Shaping a minibinder against a PadR family regulator

A tryptophan lies in the middle of the site, on a helix that also offers a methionine, two asparagines and a second tryptophan. The target is a DNA-binding PadR family transcriptional regulator from Sphingobacteriaceae, possibly one domain of it, and the binder is a 69-residue minibinder. Every structure and outcome here is a computer's prediction, and none is a laboratory measurement.

Target sequence: MIAISKDLIAASSIPIILSTLIQGESYGYEIIKKIKEVTNERLLYSDGTLYPVLRKLEDKELIISEWRIADNDKRRRYYQITAKGLEYLKAERLSWQFMNELLNTLWTPLSHT

Starting binder sequence: SKEEAREIIKRLLLHVLSGMVFLKSLYALPASSPKGVSKEFEDWYIKTRGQMEKNAEILASMLKELDAQ

Predicted structure:
Amino acid sequence: MIAISKDLIAASSIPIILSTLIQGESYGYEIIKKIKEVTNERLLYSDGTLYPVLRKLEDKELIISEWRIADNDKRRRYYQITAKGLEYLKAERLSWQFMNELLNTLWTPLSHT
Amino acid sequence: SKEEAREIIKRLLLHVLSGMVFLKSLYALPASSPKGVSKEFEDWYIKTRGQMEKNAEILASMLKELDAQ
Repeated sequence: MIAISKDLIAASSIPIILSTLIQGESYGYEIIKKIKEVTNERLLYSDGTLYPVLRKLEDKELIISEWRIADNDKRRRYYQITAKGLEYLKAERLSWQFMNELLNTLWTPLSHT
Repeated sequence: SKEEAREIIKRLLLHVLSGMVFLKSLYALPASSPKGVSKEFEDWYIKTRGQMEKNAEILASMLKELDAQ
């Protein structure tokens, strides 16, 4: 569990949530579950954290959404990444690669331990 | 300050975790061609995933150490 401020979560959540949508459309519960699984439960989103970010992503046109009828006649809102959202992630990929390599250089191969 | 260091480490950890989500999505991407990814890509994926997991563990450890003070 990470105790992190709302502002930091909001700033960091855009690429995280966009990444869950690369494989195809998804809905809120599924997005939360994907993030939980991939991060080995280090990052847990609540509804109160997730949906304001999804709204922000939609306002920025990084995603679009569509209502669909799910099981039990309940409606679900499905989200899809846009071309603009994919371009955003393309730029972020370089940042992740750089940071990962930088951290590894600083303490890897841990041969100094 | 310790509070500033804690916030920086949290930002780094979140950045690493976001990269892990991205990486997993790339690996599971259904290419229109056979699902068999190249051996070069699979080797890169395993190495990069291992690096990100280690970085996340180290950063989480640093947070625990700061919180213990």

The binder's first helix runs from the target's N-terminal residues past the central tryptophan, W96, while its second helix meets the target's N100, N104 and W107. Each design changes one or two binder residues in the template, meaning the best design so far, and is compared with it.

We begin with F to L at position 22 and A to L at position 56. This mutant looks like a step backward in predicted binding. The binder's F22 spreads its ring across the target's S19, I22, L89, R93 and W96, while A56 only grazes target R42. The variant cannot be placed on the target with confidence. Leucine may cover the broad patch less well than a ring, but either change could be responsible. The starting design remains the template.

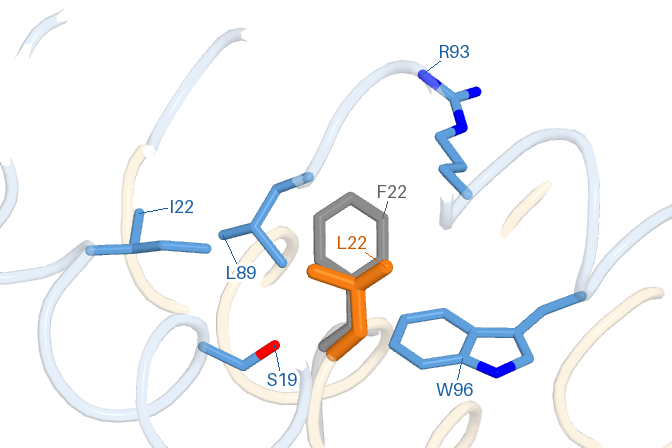
F to L at position 22 beside target S19, I22, L89, R93 and W96, with the old side chain gray, the new one orange and target residues blue. The close-ups each come from a single predicted structure, whose polar contacts are dashed; the text follows the consensus of the predictions, so the two can differ.

With N to H at position 55 and K to R at position 64, binding is expected to increase. The binder's N55 hydrogen bonds to target N100 and W107 and rests against L103. H55 bonds to N100 and N104 and lies against all four, probably because its ring offers both polar atoms and a flat face. Position 64 has no steady contact before or after. Elsewhere, the binder's A56 settles against target R42 and E57 forms a salt bridge with it. Both changes enter the template.

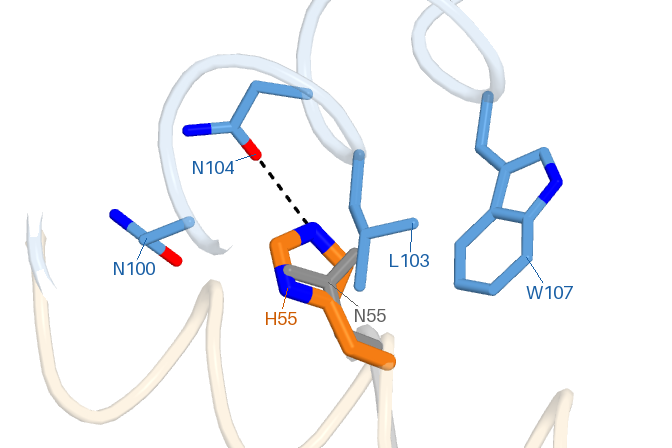
N to H at position 55, with target N100, L103, N104 and W107.

The predicted outcome of L to R at position 13 with L to N at position 63 is a large loss of binding. The binder's L13 lies against target I2, and L63 brushes the same residue. After the changes, no reliable binding mode emerges. Replacing two leucines with charged or polar groups plausibly spoils a hydrophobic corner, and the template keeps both.

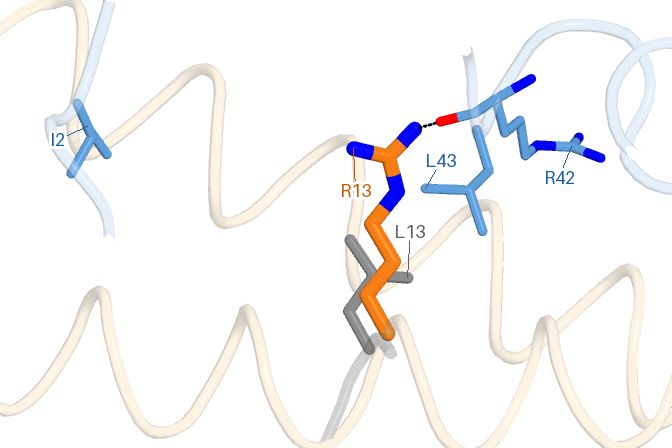
L to R at position 13, with target I2, R42 and L43.

Against the template, E to K at position 57 likely loses on binding. The binder's E57 has a salt bridge with target R42, whereas K57 hardly reaches it. As the only change, this suggests that R42 prefers an opposite charge here. E57 stays.

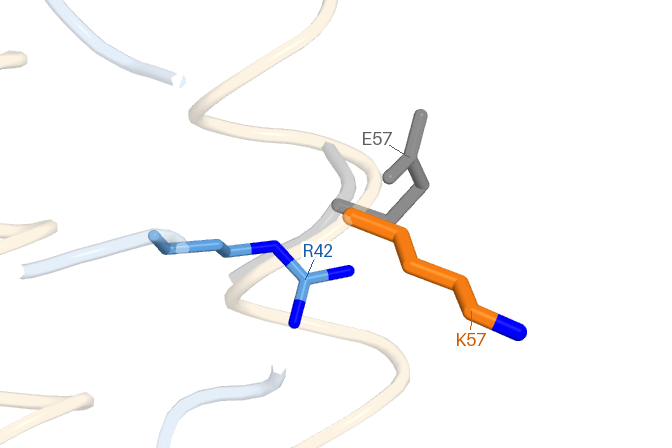
E to K at position 57, with target R42.

Carrying E to Q at position 7 and H to W at position 15, the modelled complex appears less stable. The binder's E7 only skims target L8, but H15 hydrogen bonds to target S95 and nestles against S95, W96 and M99. The variant's placement is uncertain. Tryptophan may be too bulky for that niche, although it is not tested alone. Neither change is kept.

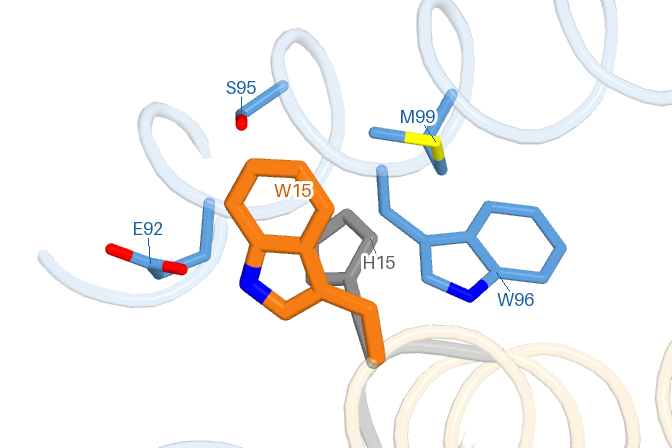
H to W at position 15, with target E92, S95, W96 and M99.

Adding E to D at both positions 53 and 57 should make binding weaker. The binder's D57 keeps the salt bridge to target R42, and D53 forms one where E53 barely made contact. Binder A60 also reaches target I2. However, binder K10 leaves target I4, and binder S18 loses its hydrogen bond to target W96. The shorter acids may reach the arginine at a cost to the fit elsewhere. Both glutamates remain.

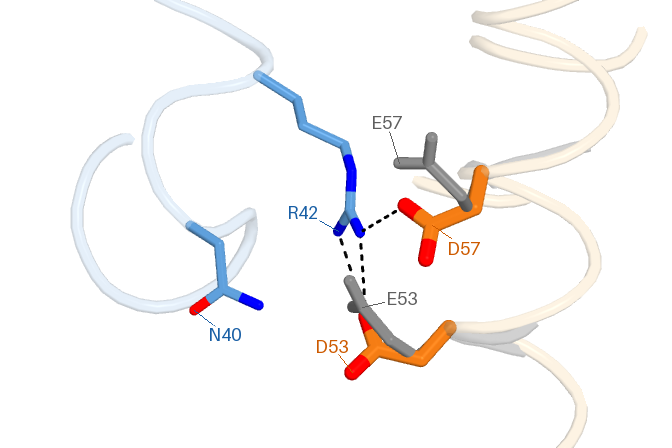
E to D at positions 53 and 57, with target N40 and R42.

The design with K to E at position 10 looks like an improvement in predicted binding. The binder's K10 hydrogen bonds to the backbone of target A3 and touches I4. E10 bonds instead to the backbone of S5 and touches both I4 and L8. Its neighbors gain too: binder R6 bonds to the backbone of target A3, L13 meets target I4, and L14 meets target I9. A carboxylate can accept a bond from a backbone NH, which may help seat the target's N-terminal stretch. E10 joins the template.

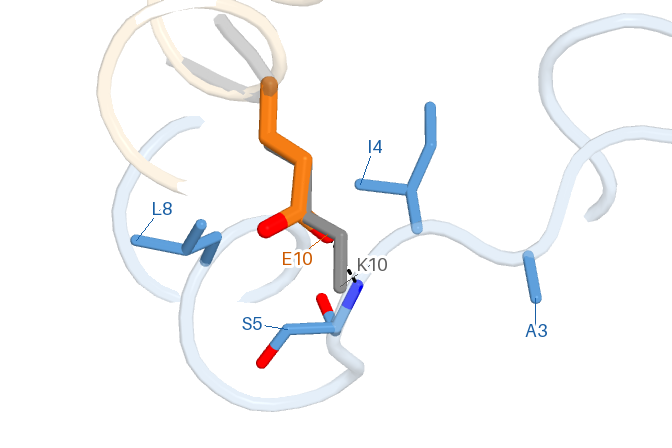
K to E at position 10, with target A3, I4, S5 and L8.

Once L to A at position 17 is introduced, binding is expected to fall sharply. The binder's L17 sits against target T39, R42 and L43, and the alanine variant has no dependable placement. A methyl group probably leaves too much of that space empty. With nothing else changed, this marks L17 as an anchor, and it stays.

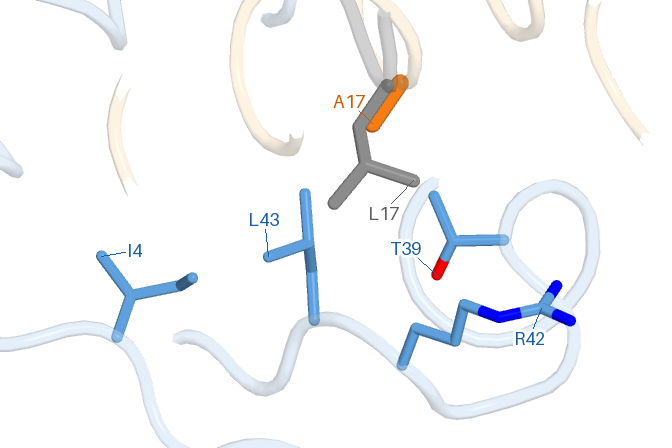
L to A at position 17, with target I4, T39, R42 and L43.

The predicted outcome of R to Q at position 11 with A to L at position 60 is no real change in binding. The binder's Q11 lies on target L8 as R11 does, and L60 adds target R42 to alanine's contact with I2. Binder R49 gains a bond to the backbone of target V38 but comes close to the like charge of R42, while binder R6 and S18 lose their bonds to target A3 and W96. Gains and losses seem to cancel, and the template stands.

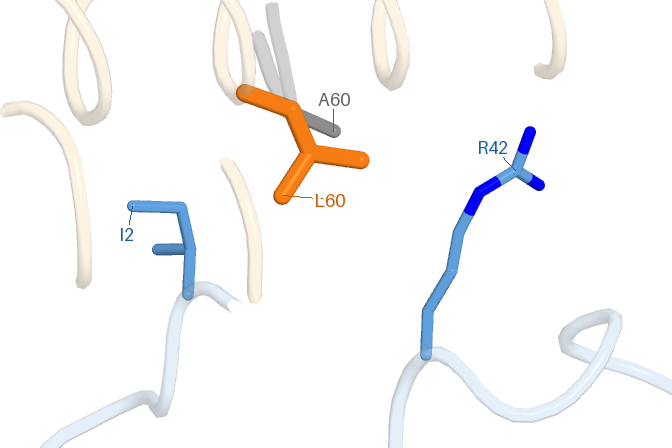
A to L at position 60, with target I2 and R42.

Pairing V to Y at position 16 with R to M at position 64 likely loses on binding. The binder's Y16 rests on target L103, which valine scarcely reaches, and position 64 only grazes target I2 either way. Binder L12 and M20 gain contacts with target L103 and V38, respectively. But binder H15 loses a hydrogen bond and its packing with target S95, and Q51 loses its bond to target N100. The added bulk may displace more useful interactions. Both changes are dropped.

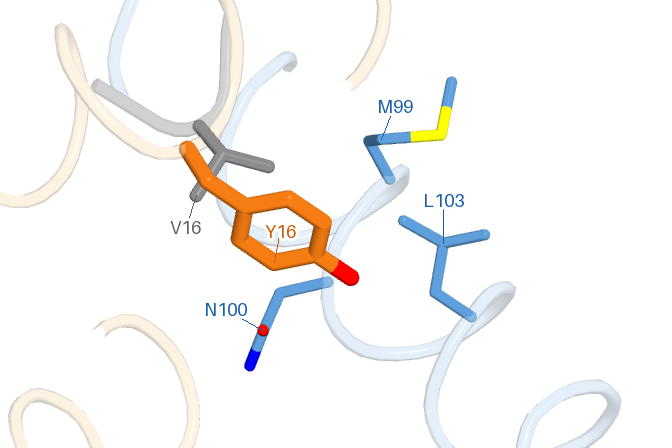
V to Y at position 16, with target M99, N100 and L103.

With L to E at position 14 and H to N at position 15, the modelled complex appears far less stable. The binder's L14 is surrounded by target I4, L8, I9, S12 and L43, and H15 bonds to both the side chain and backbone of target S95. The variant finds no convincing position. Burying a charge in a greasy pocket is usually costly, and asparagine lacks histidine's ring, so both may contribute. The template is unchanged.

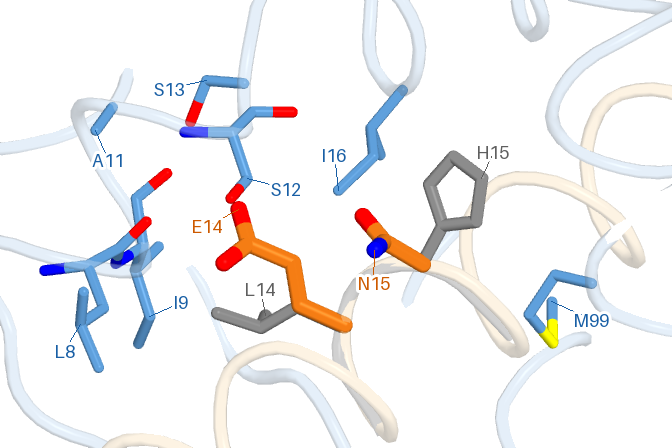
H to N at position 15 and L to E at position 14, laid onto the earlier design's pose, with target L8, I9, A11, S12, S13, I16 and M99.

Adding S to L at position 25 and I to N at position 58 should weaken binding. The binder's S25 hydrogen bonds to target K34 and the backbone of S19, and touches I22. L25 trades these for contact with T20 and V38 and a bond from its own backbone to Q23, while binder K24 gains a bond to target V38's backbone. N58 still meets target W107, though with a more polar surface than isoleucine. Either the missing hydroxyl or that polarity could explain the loss, and neither change is kept.

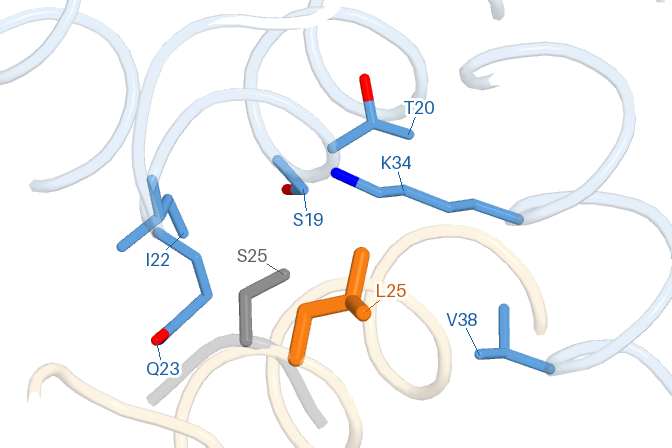
S to L at position 25, with target S19, T20, I22, Q23, K34 and V38.

The mutant with F to Y at position 22 and A to D at position 28 looks like a step forward in predicted binding. The binder's Y22 covers the same target residues as phenylalanine: S19, I22, L89, R93 and W96. D28 brushes target Q23, as alanine does, and also K34. An acid near that lysine might help, but the contacts do not really explain the gain. Both changes go into the template.

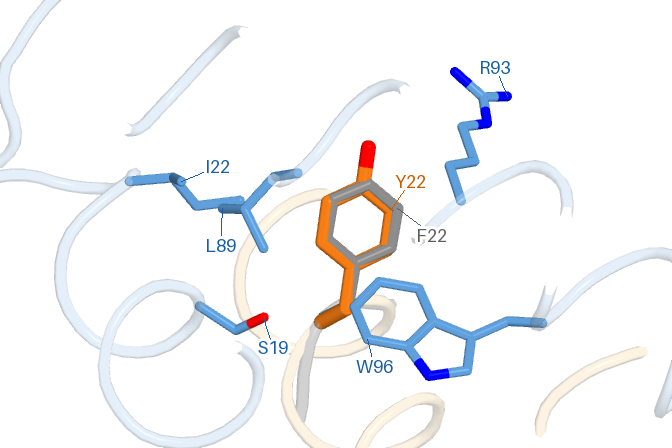
F to Y at position 22, with target S19, I22, L89, R93 and W96.

With E to Q at position 53 and H to V at position 55, binding is expected to decrease greatly. By now the binder's E53 hydrogen bonds to target N40 and forms a salt bridge with R42, while H55 bonds to target N100, N104 and W107 and touches L103. The variant cannot be positioned reliably. Glutamine has no charge and valine no polar side-chain atoms, so two networks are probably disrupted together. E53 and H55 stay.

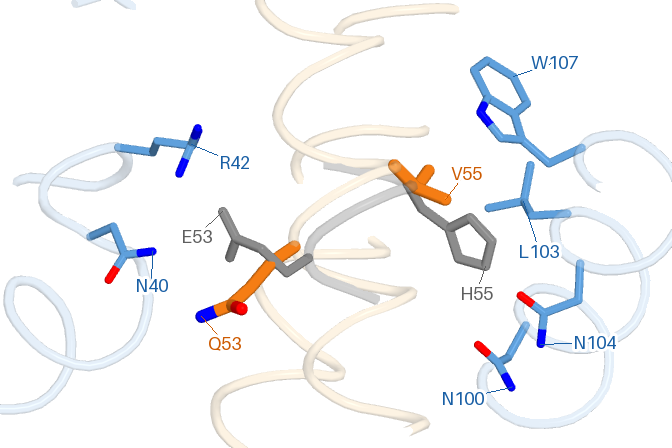
H to V at position 55 and E to Q at position 53, with target N40, R42, N100, L103, N104 and W107.

The predicted outcome of L to I at position 63 is essentially unchanged binding. Both binder side chains rest on target I2, which suggests that hydrophobic character matters more here than exact branching. The template keeps leucine.

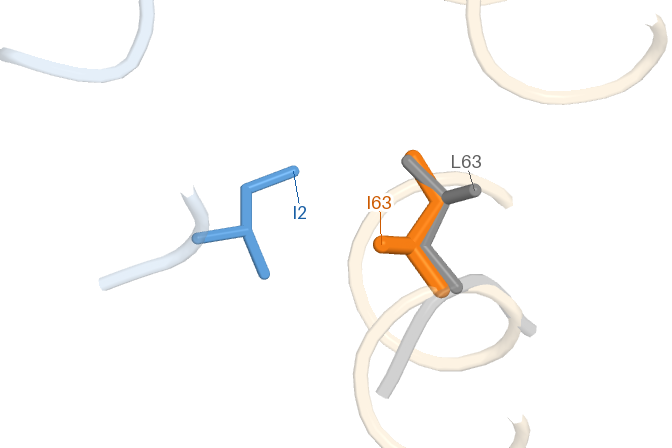
L to I at position 63, with target I2.

Against the template, L to Y at position 29 likely ties on binding. The binder's L29, in a loop, touches target I22 and Q23, while Y29 touches only Q23. Binder H15 loses its bond to the backbone of target S95, and S25 its bond to target K34. The contacts do not show why these losses cost so little. L29 is retained.

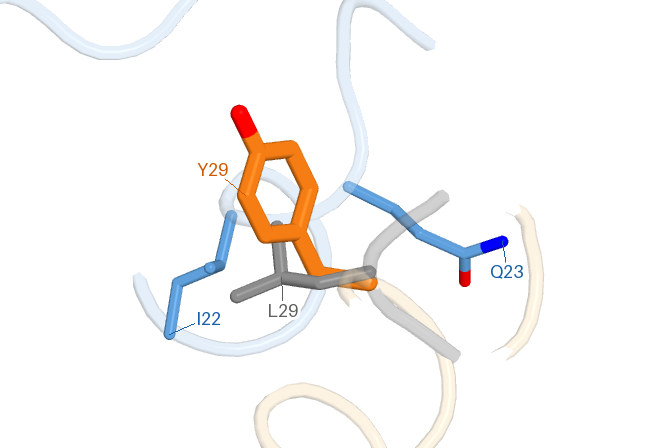
L to Y at position 29, with target I22 and Q23.

Carrying L to F at position 12 and A to E at position 60, the modelled complex appears more stable. The binder's F12 lies on target M99, as leucine does. E60 keeps the contact with target I2 and adds a salt bridge to R42. Binder V21 gains contact with target T20, while R6 loses its bond to target A3. Since leucine at 60 also reached R42 in a design that only tied, the charge may be what helps, though F12 could share the credit. Both changes are adopted.

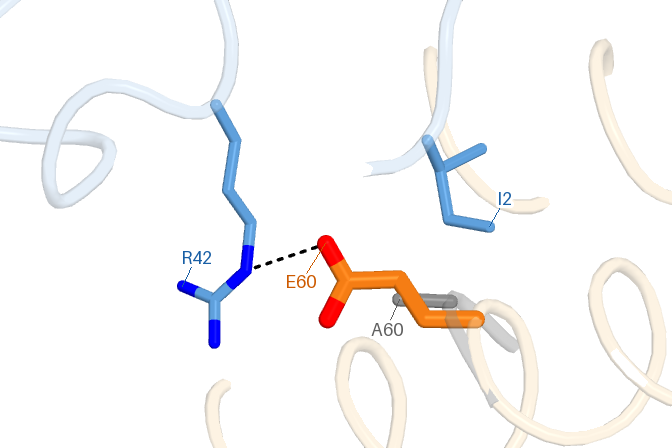
A to E at position 60, with target I2 and R42.

Adding L to V at position 14 and Q to S at position 51 should make binding weaker. The binder's V14 keeps target I4 and L8 but no longer reaches I9, S12 or L43. S51 preserves glutamine's hydrogen bonds to target N100 and N104 but loses its packing against N104. Binder E7 also slips off target L8, and E10 off I4 and L8. An underfilled pocket is a plausible cause, though both side chains shrink together. Neither change is kept.

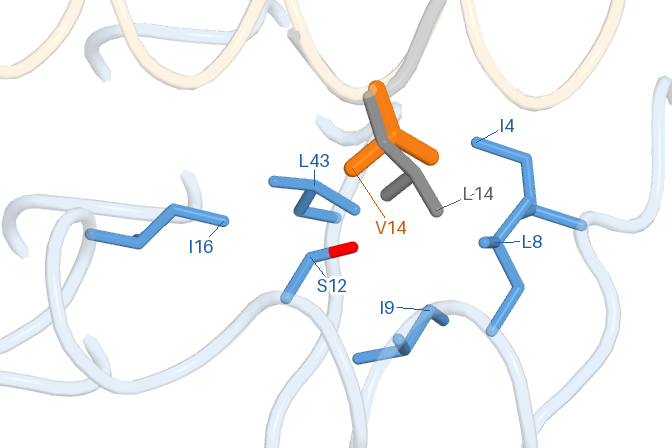
L to V at position 14, with target I4, L8, I9, S12, I16 and L43.

The best design is therefore the template carrying E10, F12, Y22, D28, H55, E60 and R64. Its interface is modelled with confidence, and it is predicted to bind far better than the starting design.

Final binder sequence: SKEEAREIIERFLLHVLSGMVYLKSLYDLPASSPKGVSKEFEDWYIKTRGQMEKHAEILESMLRELDAQ

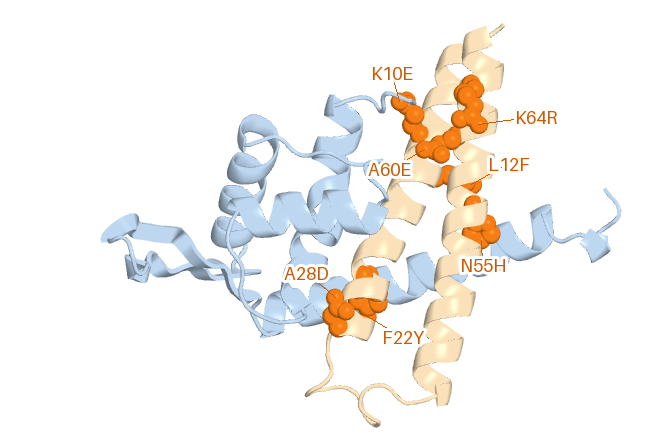
The whole final complex, with the target pale blue, the binder pale orange and side chains that differ from the start as orange spheres.

The predictions favor a binder with a well-filled hydrophobic core at the interface. That means leucine at 17 against target T39, R42 and L43, leucine at 14 in the pocket formed by target I4, L8, I9, S12 and L43, and nonpolar side chains at 13 and 63 by the target's N-terminus. They also favor an aromatic ring at binder position 22 against target W96, and histidines at 15 and 55, where packing and hydrogen bonding combine at target S95 and at N100 and N104.

Around that core, the predictions favor glutamate at binder position 10 for the backbone of target S5, and glutamates at 53, 57 and 60 near target R42, with serine retained at 25. They disfavor shrinking or charging the core leucines, lysine at 57, shortening the acids at 53 and 57 together, and added bulk at 15 or 16. The evidence is clearest for positions 10, 17 and 57, where single changes shift the predicted binding, while most other preferences are inferred from pairs.